# Shaping a minibinder for a CENP-V/GFA domain

The target, from a CENP-V/GFA domain-containing protein of Burkholderiales: MPAPYAGSCLCGRIKFELRREPLTFYVCHCTTCQRRTGGAALSVMWVRRGDLHVLEGEPIMLTFDFGRGRQRRSKACAGCDTRLWAEPIDQPDLAILRPGTLQNQSEFSPIAHIFTRSKQPWFLIPDGIPSFEGSVGEQEELLRLWRERKMGGR

The starting minibinder, 70 residues long: MDLDNLTEDEMGDLFEERLAVVIRIEDLRENARQRQQQAQQASEAEAEELRRLEARARIMYAALQRAMAQ

A model of the two together, with the target as the first chain:
């Protein structure tokens, strides 16, 4: 399905669109992602920040301070608590979208699982999807796997 | 950040930072390829013009040589 891709918070006060395809999409099983979501893992979709456009409403900005002047900003709906995307301050051209906020999220599938060393034992990863115990120095592969996903028909 | 003593949160942060760097590297490489392709196309047009002009000059020179030999 071609861009744009519509998205919203749970209550519908904030409506946005993603105007180009994501750069990559994977699931992170690290304990930080588990804690931040209160869930088993986090679905992570990297997009260009310039492709995210708020059409209705106004997200609030939540700021996390990691020390040494590093901060991450997250856009969320104050009315329903939905987290939409993160905007790292040091990465102005990128955003990290929560793909569950996209209307047709099922049209996207993750191409990898990472940090599986801390994956919950009851969480099963389907066969045929690459998984990595750690971060590994293979971030290039996350971009390559995303680009090549259409050729494999998955 | 001490790269030899990363906490789990710091490791996650470094992973994300490196991915952003990799994306930027790929962008710069693609931009460089596009610039090189454009420069090559311009250079190819100049080379064709040069070949055409050299051929024309040879024809003119030969005609002048024939005329002066008479």

The binder's first helix lays Phe15, Leu19 and Ile23 across a hydrophobic surface that includes target Tyr26, Trp46, Phe115 and Leu143. Acidic binder residues pair with the surrounding target Arg48, Arg70, Arg72 and Arg147. All structures and binding effects here are computed, and none was measured.

Each candidate makes replacements in the current lead, initially the starting binder, and is compared with it.

## The polar rim and the binder's loops

Asp9 hydrogen-bonds to target Thr32, and Glu26 pairs with target Arg147. What do D9E and E26N do together?

Prediction: The ranking hardly moves, so neither is kept. Glu9 forms a salt bridge with target Arg35, while Asn26 loses its bridge and only grazes target Leu143. Gain and loss may cancel.

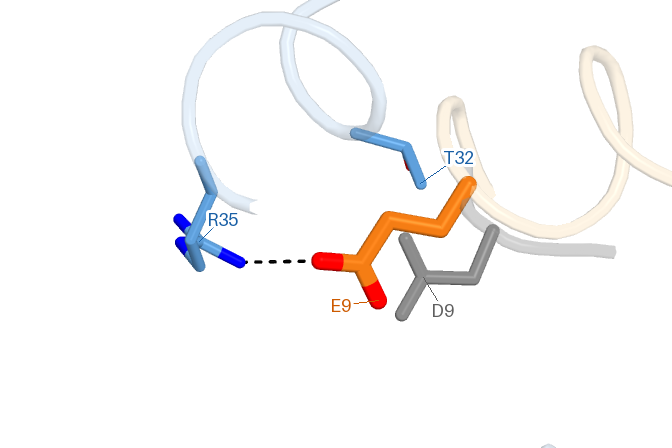
D9E beside target Thr32 and Arg35, with the old side chain gray, the new one orange and target residues blue. Each close-up shows one of several predicted models, with close polar atoms joined by dashes; the text counts only contacts that most of the models share.

Thr7 and Ser43 sit in binder loops without lasting target partners. How does T7D with S43D fare?

Prediction: This candidate ranks better and becomes the current lead. Neither aspartate engages the target, but binder Glu10 gains a salt bridge to target Arg68, while binder Met11 leaves target Phe115. Extra negative charge may suit this arginine-rich site, though no direct contact explains the gain.

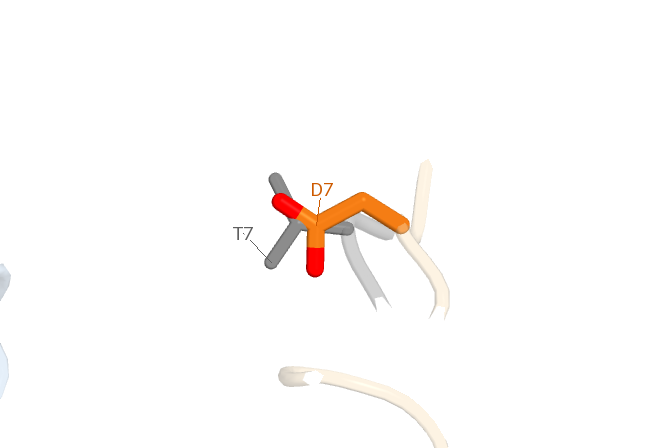
T7D, with no target residue near enough to draw.

## The middle of the first helix and its surroundings

Leu19 lies against target Tyr26, Trp46, Gln139 and Leu143. Binder Glu10 pairs with target Arg68, and binder Ala57, in the second helix, has no partner. What follows from E10D, L19F and A57E?

Prediction: The calculation disfavors the set, and it is dropped. Asp10 keeps the bridge and Glu57 stays free. Phe19 loses target Tyr26 and reaches target Thr24 and Leu142, suggesting that a ring sits differently from leucine, although its effect is not isolated.

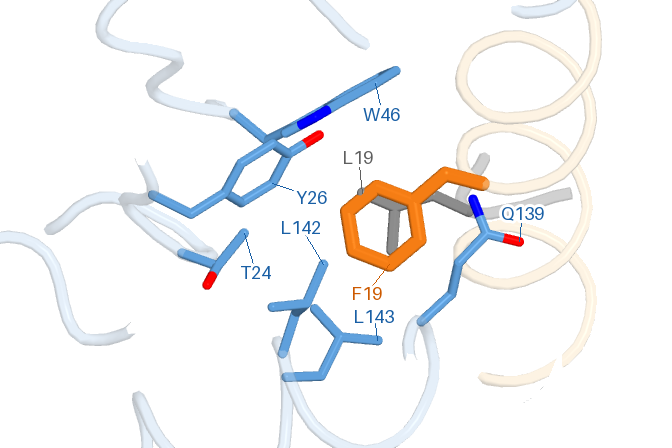
L19F among target Thr24, Tyr26, Trp46, Gln139, Leu142 and Leu143.

Val21 brushes target Gln91, while binder Ala39, in a loop, and Ala57 make no lasting contact. How do V21I, A39G and A57S compare?

Prediction: The candidate ranks far better, and all three enter the current lead. Their own contacts are essentially unchanged and do not explain it. Elsewhere, binder Met11 regains target Phe115, and binder Tyr61 and Met68 meet target Glu138 and Gly134, respectively. The second helix may be settling against the target.

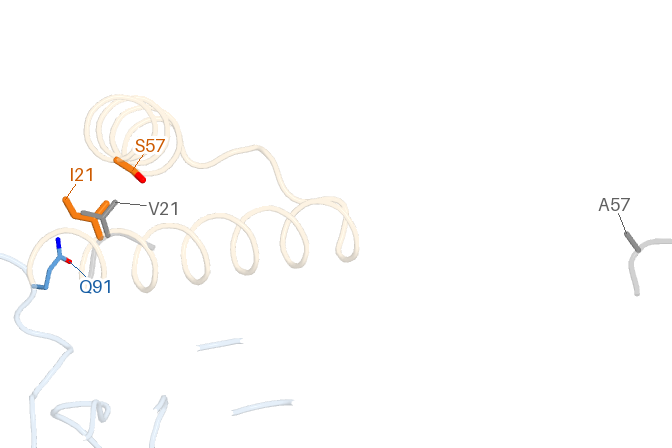
V21I and A57S, with target Gln91.

Asp13 pairs with target Arg70 and Arg72, binder Leu19 occupies the hydrophobic surface, and binder Met68 touches target Gly134. What about D13E, L19Y and M68F?

Prediction: This combination is predicted to bind more weakly and is set aside. Glu13 trades target Arg70 for Arg36, and Tyr19 loses target Gln139 and Leu143. Phe68 spreads over target Phe115, Arg117 and the Gly134 loop, but that may not offset disturbing the first helix.

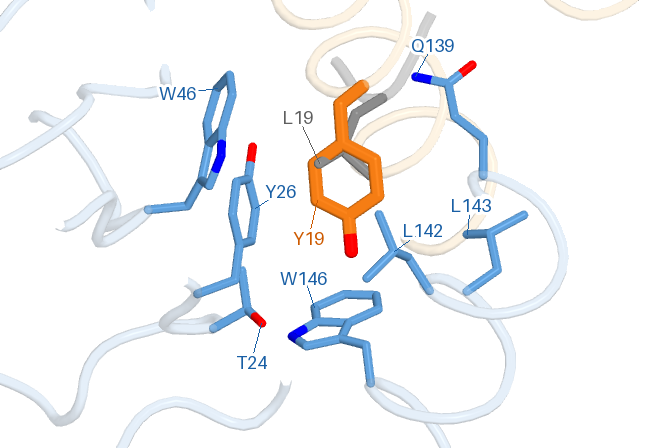
L19Y amid target residues including Tyr26, Trp46, Leu143 and Trp146.

## Around target Gln139 and back along the helix

Arg18 hydrogen-bonds to target Gln139 and pairs with target Glu140. Binder Tyr61 rests on target Glu138, and binder Leu64 skims target Ser135 and Gln139. What happens with R18F, Y61W and L64F?

Prediction: The result is level, and the current lead stays. Phe18 touches target Gln139, Trp61 covers target Val136 through Gln139, and Phe64 meets target Ser135. These gains may be offset because the arginine's polar bonds disappear and binder Phe15 and Leu19 lose Gln139.

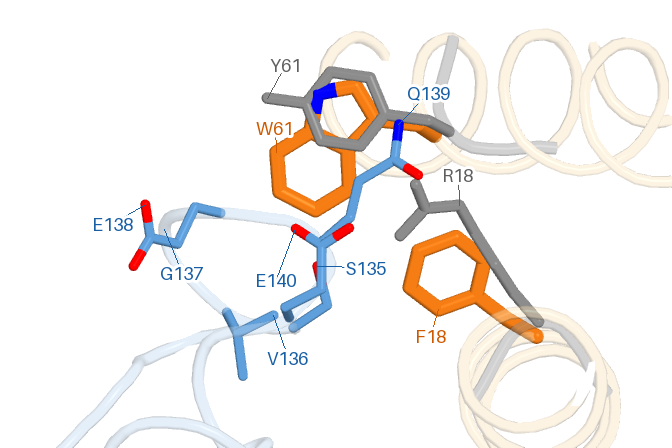
Y61W and R18F beside target Ser135 through Glu140.

Phe15 nestles among target Tyr26, Ile114, Phe115, Ser135, Gln139 and Leu142. Binder Ala20 touches target Trp46 and Gln91, and binder Ala55 is free. Do F15Y, A20G and A55E change the ranking?

Prediction: Not appreciably, and none is retained. Tyr15 keeps target Ile114, Phe115 and Gln139, Gly20 makes only faint contact, and Glu55 finds no partner. The contacts do not explain why thinner packing costs so little.

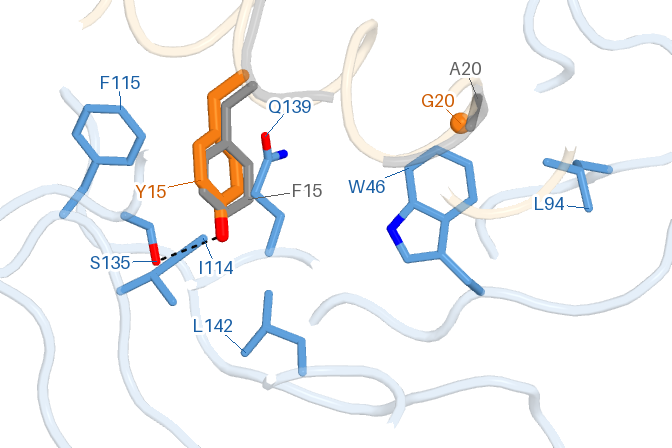
F15Y and A20G with target residues including Trp46, Ile114, Phe115 and Gln139.

Asp9 now engages both target Thr32 and Arg35. What does D9E do alone?

Prediction: It ranks about the same and is not adopted. Glu9 keeps the Arg35 bridge without the Thr32 hydrogen bond, so either acid appears adequate.

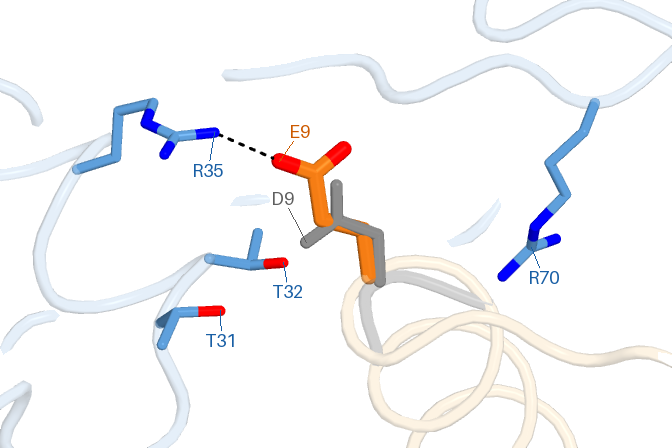
D9E near target Thr31, Thr32, Arg35 and Arg70.

## Where both helices meet the target's Ser135 loop

Phe15 fills its hydrophobic site, while binder Ile21 lightly touches target Gln91 and binder Leu64 skims target Ser135 and Gln139. How do F15Y, I21N and L64N fare?

Prediction: They rank far worse and are discarded. Asn21 and Asn64 hydrogen-bond to target Gln91 and Ser135, respectively, but Tyr15 loses target Gln139 and binder Arg18 loses its usual polar bonds. Since F15Y was tolerated in another combination, suspicion falls on the asparagines, which favor helices less and are costly to strip of water.

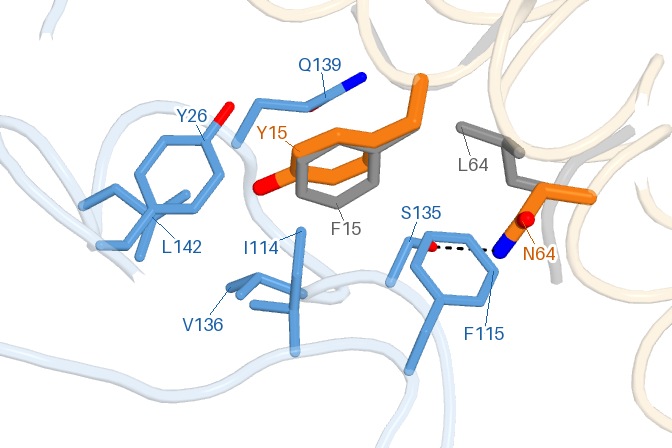
F15Y and L64N with target residues including Tyr26, Phe115, Ser135 and Gln139.

Glu8 pairs with target Arg117, binder Val22 leans on target Glu140, and binder Leu64 borders target Ser135 and Gln139. What results from E8D, V22N and L64Y?

Prediction: The set is strongly disfavored by the calculation, leaving the current lead in place. Asp8 keeps the bridge, Asn22 makes only slight contact, and Tyr64 hydrogen-bonds to target Gln139. Binder Met11 and Met68 lose their partners, so lost packing may outweigh the new bond.

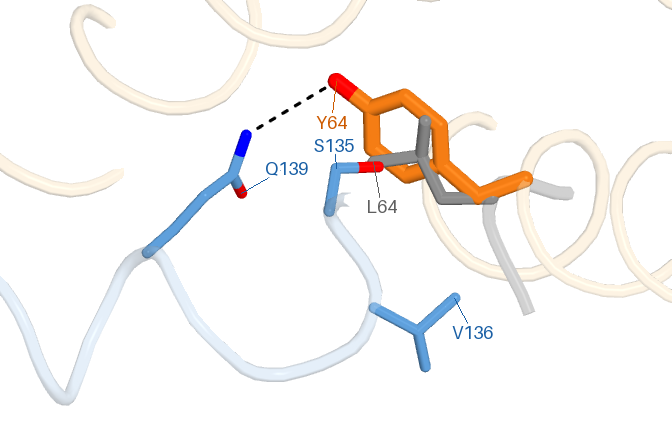
L64Y beside target Ser135, Val136 and Gln139.

Glu10 pairs with target Arg68, binder Arg18 holds target Gln139 and Glu140, and binder Leu64 grazes target Ser135. What is expected of E10K, R18I and L64F?

Prediction: Modelled binding is much the same, and nothing carries forward. Lys10 and Ile18 give up their salt bridges, while Phe64 lies against target Phe115 and Gly134. Either those bridges matter little or new contacts compensate.

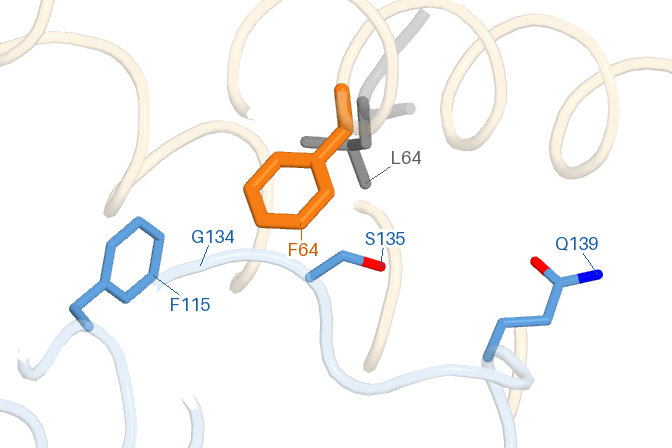
L64F near target Phe115, Gly134, Ser135 and Gln139.

## Target Trp46 and the arginine rim

Glu10 pairs with target Arg68, and binder Glu16 touches target Trp46 while pairing with target Arg72. What do E10Q and E16D do?

Prediction: The candidate roughly ties with the current lead, which stays. Both bridges vanish, although Gln10 still touches target Arg68 and Asp16 target Trp46. These charge pairs seem dispensable, perhaps because water competes for them.

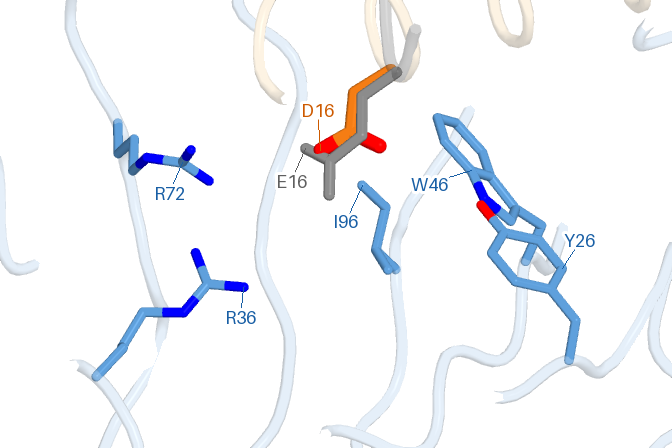
E16D with target Tyr26, Arg36, Trp46, Arg72 and Ile96.

Met11 rests on target Phe115, and binder Ala20 on target Trp46 and Gln91. How does M11F with A20W compare?

Prediction: Weaker binding is predicted, so both are left behind. Phe11 adds target Ser135, while Trp20 reaches only alanine's partners, and binder Ile23 loses target Trp46. The bulky indole may crowd its neighbor, though M11F could share responsibility.

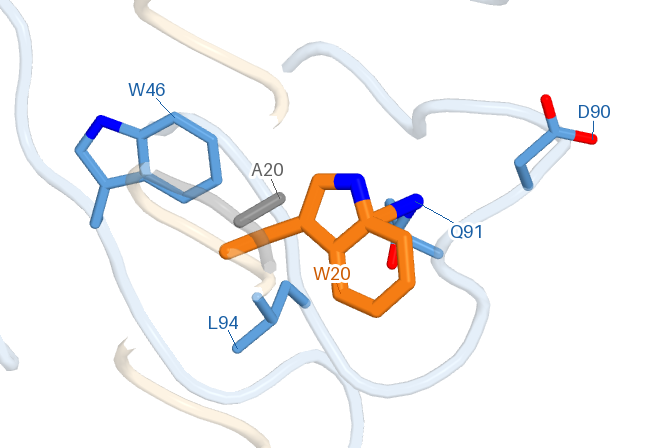
A20W beside target Trp46, Asp90, Gln91 and Leu94.

Glu16 contacts target Trp46 and bridges to target Arg72. What happens with E16L alone?

Prediction: The rank holds steady and glutamate remains. Leu16 preserves the Trp46 contact without a charge, again suggesting that this bridge is optional.

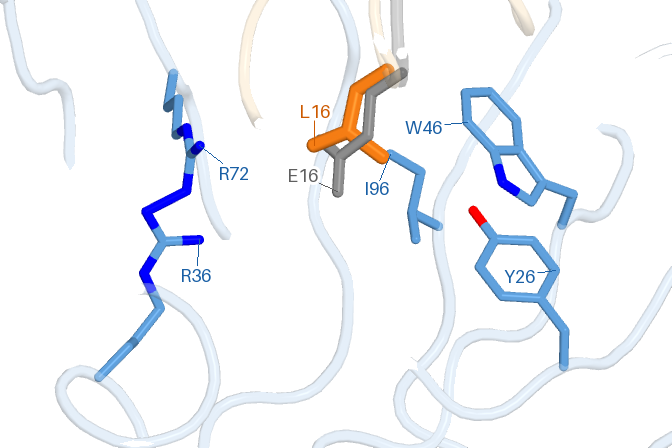
E16L with target Tyr26, Arg36, Trp46, Arg72 and Ile96.

Asp13 pairs with target Arg70 and Arg72, binder Asp27 pairs with target Arg48, and binder Leu64 brushes target Ser135 and Gln139. Where do D13E, D27E and L64E rank?

Prediction: Far worse, and the current lead stands. Glu27 keeps its bridge, but Glu13 loses target Arg72. Glu64 hydrogen-bonds to target Ser135, while binder Arg18 shifts to the backbone of target Val136. A polar group at position 64 and the longer acid at 13 are both plausible causes.

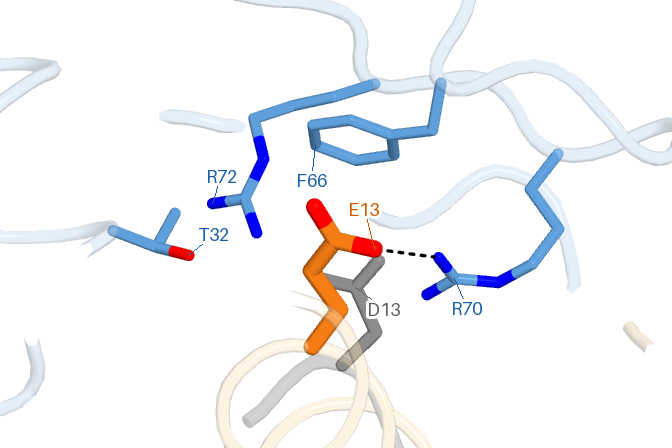
D13E among target Thr32, Phe66, Arg70 and Arg72.

## The target's Cys30 and Gly134 loops

Gly12, in the binder's first helix, has no regular partner. What does G12N do?

Prediction: The calculation is indifferent, so glycine stays. Asn12 reaches target Cys30; there seems to be room for a side chain, but little reward for this one.

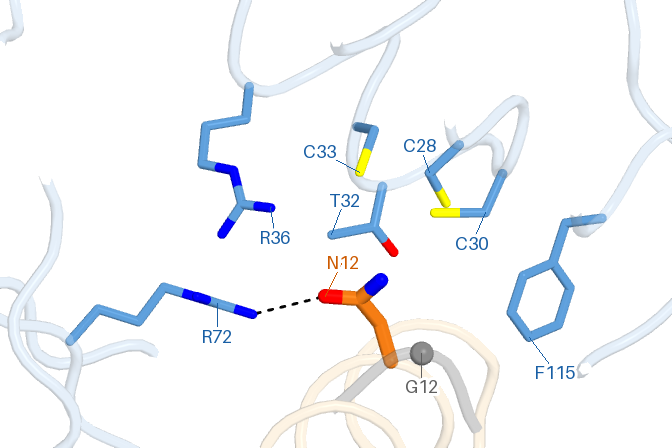
G12N near target residues including Cys28, Cys30, Cys33 and Phe115.

Met68, near the end of the binder's second helix, touches target Gly134. How does M68D fare?

Prediction: It is predicted to bind more tightly and becomes the current lead. Asp68 keeps the Gly134 contact and hydrogen-bonds to both the side chain and backbone of target Ser135, while its own backbone bonds to target Arg117. This lone replacement earns the credit, probably because a short carboxylate suits the loop's hydrogen-bond donors.

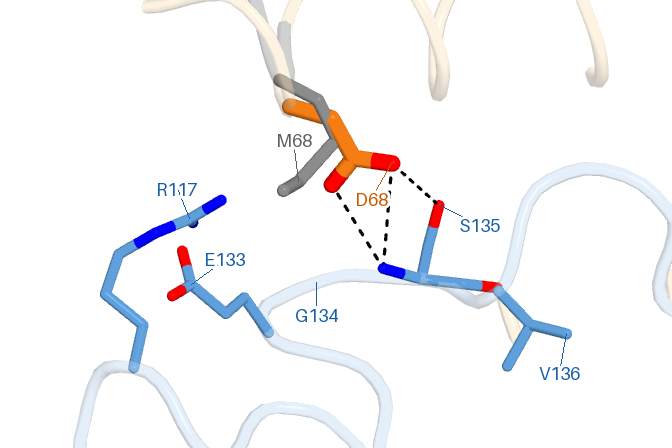
M68D beside target Arg117, Glu133, Gly134, Ser135 and Val136.

## The whole interface

The best design carries T7D, V21I, A39G, S43D, A57S and M68D. It ranks far better than the start, and its interface is predicted with confidence.

Its sequence: MDLDNLDEDEMGDLFEERLAIVIRIEDLRENARQRQQQGQQADEAEAEELRRLEARSRIMYAALQRADAQ

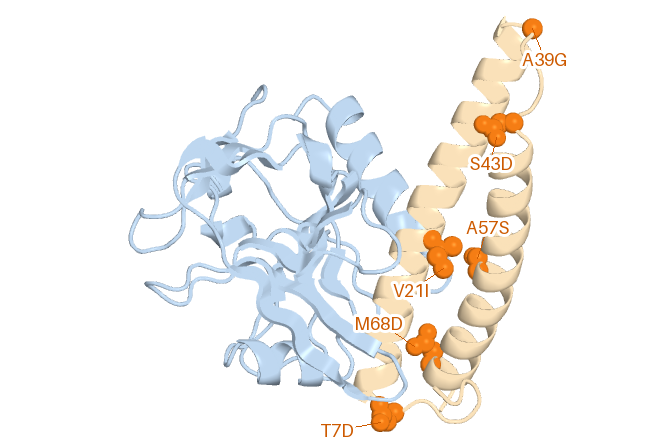
The final complex, with the target pale blue, the binder pale orange and side chains that differ from the start as orange spheres.

The predictions favor a first helix that presents Phe15, Leu19 and Ile23 to the target's hydrophobic surface, with a small residue at position 20. Candidates with rings at 19 or tryptophan at 20 rank worse, although each carries other replacements.

Around that core, the favored design is acidic. Binder Asp13 reaches target Arg70 and Arg72, and both candidates that lengthen it are disfavored, again in combination. Either acid serves at 9, and the salt bridges from 10, 16 and 18 appear negotiable.

On the second helix, the predictions favor aspartate at 68, the clearest single gain, with binder Tyr61 resting against target Glu138. Leucine or phenylalanine is tolerated at 64, whereas every combination containing asparagine, tyrosine or glutamate there ranks far worse despite a new hydrogen bond. They therefore favor keeping position 64 nonpolar and making the hydrogen bonds to the target's Ser135 loop from position 68.